User: The target is tRNA_anti-like, from Pseudomonas.

Target sequence: MLLGMAITGWYYLGGNSVRTTSDMVLESYFSRQPIASVTARDIISAYEQNEVSADRSYRGSIVDVSGYIASIKKDLSDDLYITLDGAGASRYRSVQAYFSPDLANRLASLRKGQAIVVRCRIEGLFINVRGRDCTLP

Starting minibinder sequence: MKKSKEDKKEDKEEKKEVLKIKLKLLGKFLKKLLKAKKEGKISDEDFKKLLKFFLVDLDEFLEDMEEFKKE

All structures and binding changes here are computed predictions, not laboratory measurements.

The first design mutates the binder with E14->D, L25->T and E60->Y. E14 forms a salt bridge with target R91, L25 rests on target Y92, and E60 hydrogen-bonds to target Y81 and Q96. Is this expected to be affinity-enhancing or affinity-reducing?

Expert: Expected to be strongly reducing. No reliable binding arrangement emerges. Shortening E14 and L25 may put their partners out of reach, while tyrosine may not reproduce E60's hydrogen bonds. The starting design remains the working design.

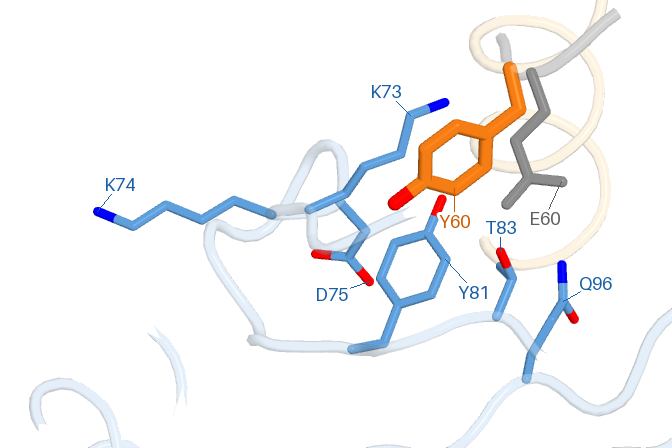
E60->Y, overlaid on the earlier pose near target K73, Y81 and Q96, with the old side chain gray, the new one orange and target residues blue. Throughout, dashed lines are the polar contacts of just the one model drawn; some don't hold up in repeat predictions, and the text doesn't count them.

User: Next are E14->R, E17->D and L50->M. E14 pairs with target R91, E17 has no stable partner, and L50 lies against target F126. Keep or toss, going by predicted binding?

Expert: Toss; predicted binding worsens greatly. M50 still meets F126, and binder F53 and D57 gain polar contacts with target R130, but R14 has no partner. Replacing a salt bridge with like charges plausibly contributes.

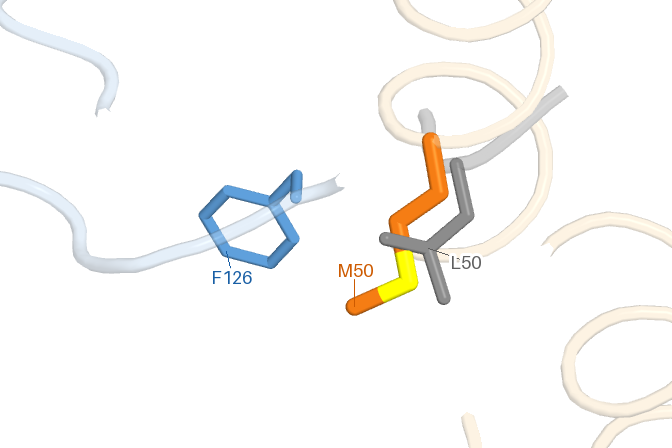
L50->M beside target F126.

User: Now K49->Y, F53->I and D57->N, in the second helix. K49 pairs with target E123, F53 covers target F126 and R130, and D57 hydrogen-bonds to target Q96 and N128 while touching I127. Briefly: these mutations and predicted binding?

Expert: They improve it, and this becomes the working design. Y49 hydrogen-bonds to both E123 and R130, while I53 and N57 keep their predecessors' partners. A tyrosine hydroxyl can both donate and accept hydrogen bonds, which may suit this acid and base pair, though no mutation can be credited alone.

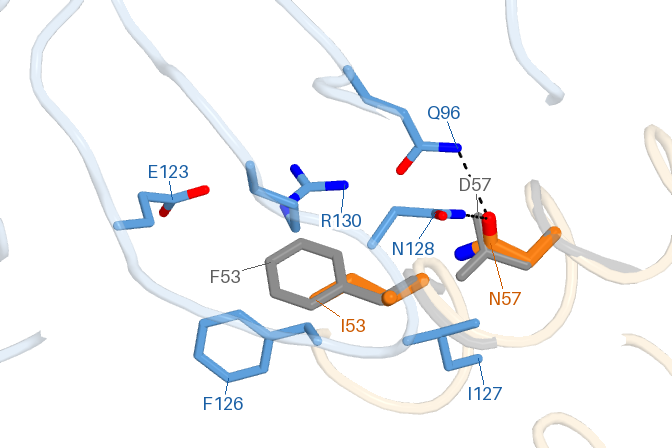
D57->N and F53->I among target Q96, F126, I127, N128 and R130.

User: Take Y49->H, I53->Q and N57->L, replacing the residues that contact target E123 and R130, F126 and R130, and Q96, I127 and N128, respectively. State whether they look favourable or unfavourable for predicted binding.

Expert: Very unfavourable; the binder has no dependable predicted placement. Leucine cannot make N57's side-chain hydrogen bonds, glutamine puts a polar group against F126, and histidine may fall short of Y49's partners.

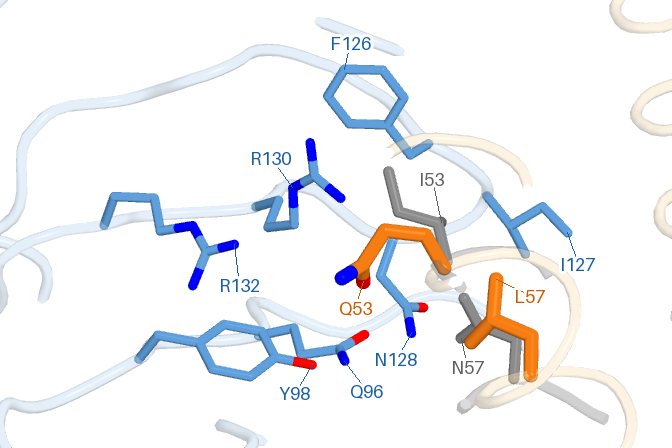
N57->L and I53->Q near target Q96, F126, N128 and R130.

User: In the first helix, V18, I21 and L25 all touch target Y92, with V18 also on target R91 and L25 on R93. In which direction do V18->A, I21->Y and L25->F push predicted binding?

Expert: Sharply downward. Y21 gains a hydrogen bond to R93, but A18 leaves R91 and F25 moves onto target F126 and I127. The binder shifts, Y49 losing target R130 and L50 losing F126. The larger rings may disturb how both helices sit.

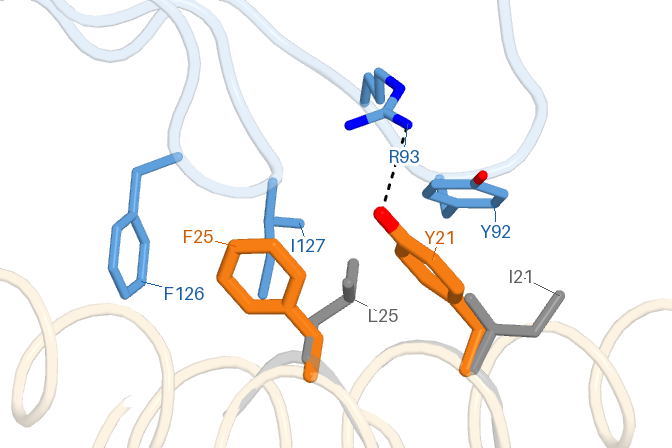
L25->F and I21->Y near target Y92, R93, F126 and I127, with the old binder overlaid on the new pose.

User: K22 lies along target Y92, L50 and I53 touch target F126, and I53 also meets R130. Are K22->M, L50->V and I53->L predicted to improve recognition of the target?

Expert: No, predicted recognition worsens greatly, with no trustworthy complex. All the replacements are hydrophobic, so shape around F126 may matter, but the cause is unresolved.

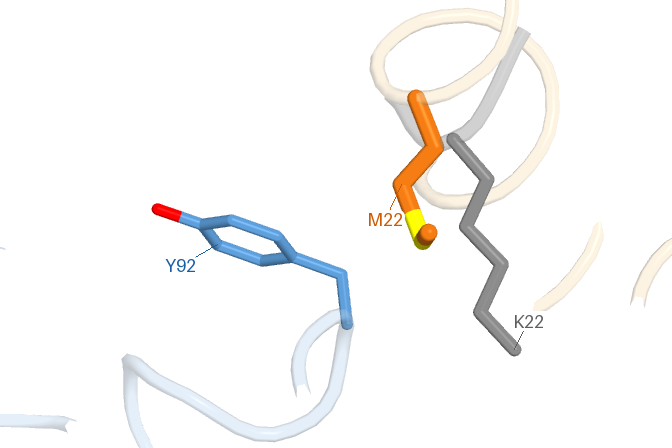
K22->M beside target Y92, overlaid on the earlier pose.

User: Consider E14->W, I53->W and N57->R. The outgoing residues contact target R91, F126 and R130, and Q96, I127 and N128, respectively. Expected to be affinity-enhancing or affinity-reducing?

Expert: Expected to be heavily reducing, and the placement becomes uncertain. W14 cannot form a salt bridge, and the bulky W53 and R57, a helical turn apart, may crowd the target's F126 loop.

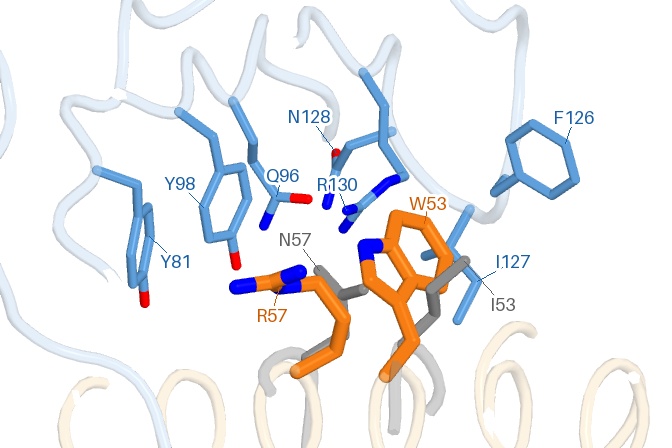
N57->R and I53->W near target Q96, F126, N128 and R130, overlaid on the earlier pose.

User: E14 and E63 form salt bridges with target R91 and K73, and F29 sits on target F126 and I127. E14->M, F29->Y and E63->V: keep or toss, on the predictions?

Expert: Toss; predicted binding falls a long way. Y29 keeps its packing and adds a hydrogen bond to target R93, and M14 still touches R91. However, both salt bridges disappear, as does binder E60's hydrogen bond to target Q96. These losses probably outweigh the gains.

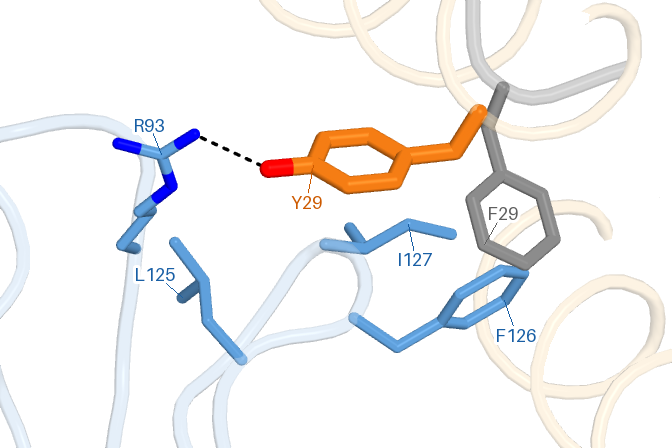
F29->Y beside target R93, F126 and I127.

User: Next come E14->W, K22->Y and V56->Y. E14 pairs with target R91, K22 touches target Y92, and V56 nestles against target D75 and Y81. Briefly: the predicted effect on binding?

Expert: They impair it severely, leaving no credible docking. The R91 charge pairing is removed, and a ring may not fit the space V56 occupies.

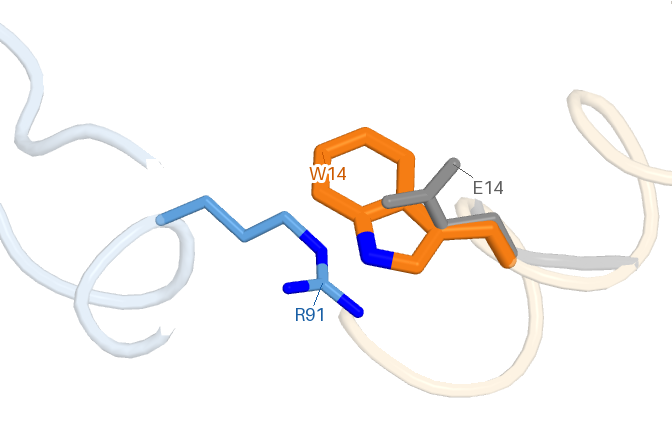
E14->W beside target R91, overlaid on the earlier pose.

User: K52 and L55 only graze target S77 and L76, while N57 hydrogen-bonds to target Q96 and N128. State whether K52->Q, L55->I and N57->V are predicted to be favourable or unfavourable for binding.

Expert: Highly unfavourable, with no settled predicted pose. Valine cannot replace N57's hydrogen bonds, making it a likely suspect, though the other mutations may contribute.

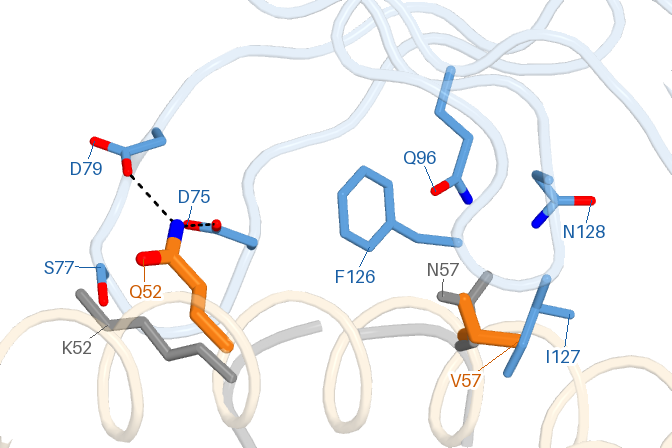
N57->V and K52->Q near target D75, S77, Q96 and N128.

User: L25 touches target Y92 and R93, L26 brushes target I127, and D64 has no lasting contact. Which way do L25->I, L26->I and D64->E push predicted binding?

Expert: Upward, and this is the new working design. I25 now lies against R93 and I127, I26 settles more firmly on I127, and E64 remains without a partner. Isoleucine branches closer to the backbone than leucine, which may fit I127 better, though the individual contributions are unknown.

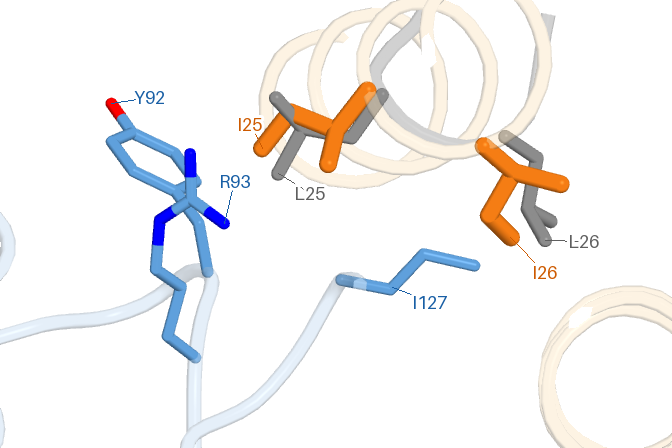
L25->I and L26->I beside target Y92, R93 and I127.

User: K22 touches target Y92, F29 covers target F126 and I127, and E63 pairs with target K73. Do K22->I, F29->M and E63->W confer better predicted recognition?

Expert: No, predicted recognition is far poorer, and the binder finds no convincing position. Losing both the aromatic packing and the salt bridge could explain it.

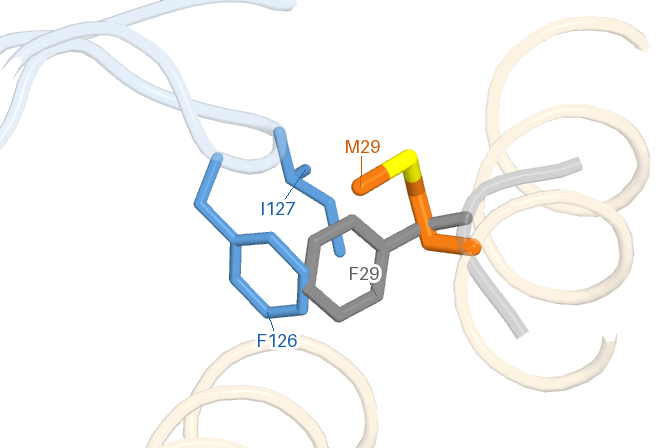
F29->M beside target F126 and I127.

User: In the working design, K52 forms salt bridges with target D75 and D79, I53 touches target F126 and R130, and E60 hydrogen-bonds to target Y81 and Q96. Are K52->V, I53->F and E60->D expected to enhance or reduce affinity?

Expert: Expected to reduce it greatly. The restored F53 spreads onto target Q96, Y98 and I127, and D60 keeps Y81 and pairs with target K73. But D60 no longer reaches Q96, and V52 gives up the salt bridges. Broader packing apparently does not compensate.

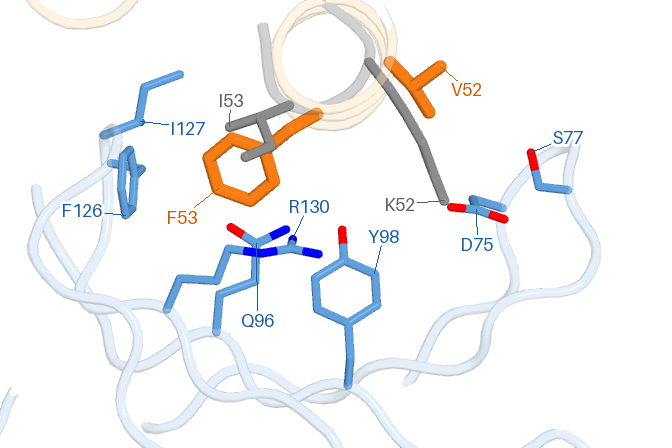
I53->F and K52->V near target D75, S77, Y98, F126 and R130.

User: K22->M, F29->N and E63->A replace the residues on target Y92, on F126 and I127, and on K73, respectively. Keep or toss, for predicted binding?

Expert: Toss; predicted binding worsens, though less drastically. M22 stays on Y92, and N29 keeps its partners and hydrogen-bonds to the I127 backbone. The K73 salt bridge goes, along with the hydrogen bonds from binder Y49 to target R130 and binder E60 to target Q96, which may explain the decline.

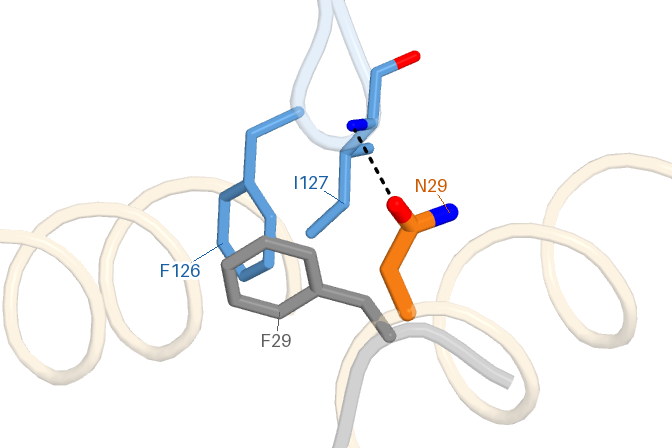
F29->N beside target F126 and I127.

User: Y49 hydrogen-bonds to target E123 and R130, N57 to target Q96 and N128, and E63 pairs with target K73. Briefly: Y49->Q, N57->M and E63->Y and predicted binding?

Expert: They impair it badly, and no reliable complex forms. Several polar anchors change together, so any of them could be responsible.

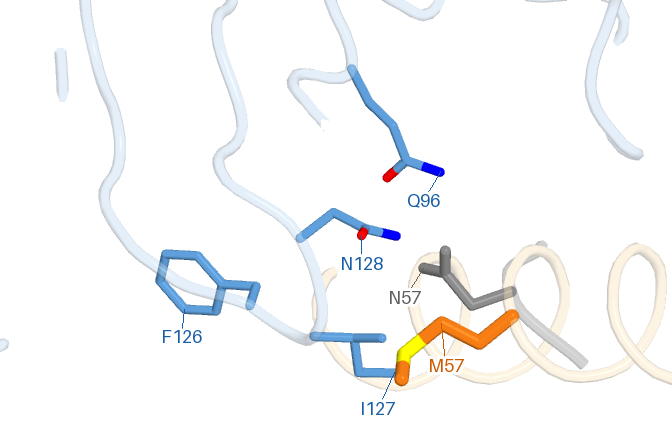
N57->M near target Q96, I127 and N128, overlaid on the earlier pose.

User: V18 touches target R91 and Y92, K38 has no regular partner, and V56 meets target D75 and Y81. State whether V18->T, K38->A and V56->T are favourable or unfavourable for predicted binding.

Expert: Neither; they look neutral and are not carried forward. Both threonines keep the valines' contacts, probably because their shapes are so similar. T18 adds a hydrogen bond to R91 without evident net benefit, and A38 makes no stable contact.

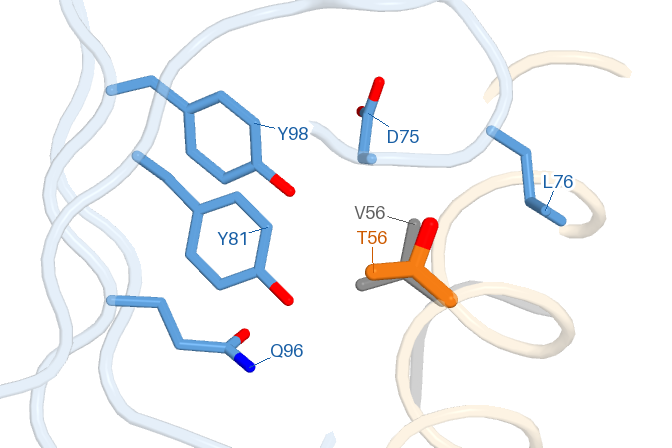
V56->T beside target D75 and Y81.

User: K22 touches target Y92, Y49 hydrogen-bonds to target E123 and R130, and F54 skims target I127. In which direction do K22->F, Y49->F and F54->P push predicted binding?

Expert: Steeply downward, with no dependable pose. F49 lacks the hydroxyl, and proline may disrupt the second helix, so the hydroxyl's own importance remains unclear.

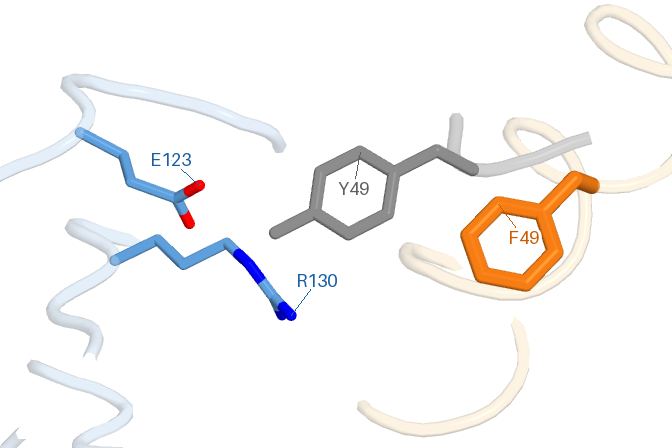
Y49->F beside target E123 and R130, overlaid on the earlier pose.

User: Which design is best overall, and what does this target want?

Expert: The best carries L25->I, L26->I, K49->Y, F53->I, D57->N and D64->E. Its modelled interface is confident, and it is predicted to bind far better than the start.

Final sequence: MKKSKEDKKEDKEEKKEVLKIKLKIIGKFLKKLLKAKKEGKISDEDFKYLLKIFLVNLDEFLEEMEEFKKE

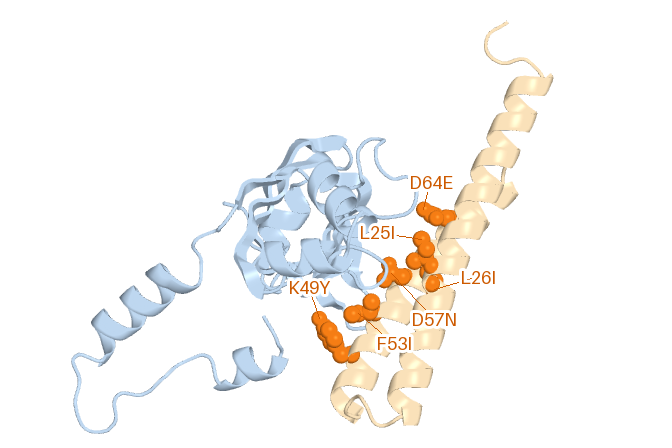
The final complex, with the target pale blue, the binder pale orange and side chains that differ from the start as orange spheres.

Because mutations came in groups, the preferences at individual positions are inferences. The predictions favor hydrophobic cover for the target's F126 and I127 loop, supplied by binder I25, I26, F29, L50 and I53, with V18, I21 and K22 along target Y92. On the neighbouring strands they favor matched polar groups: binder Y49 for target E123 and R130, N57 for Q96 and N128, and the long E60 for Y81 and Q96. Around these they favor opposite charges, with binder E14 facing target R91, K52 facing D75 and D79, and E63 facing K73. Small branched side chains, valine or threonine, suit binder positions 18 and 56.

The predictions disfavor hydrophobic or bulky residues at binder position 57, added large rings along the contact face, proline in the second helix, and giving up the salt bridges at 14, 52 or 63 for extra packing.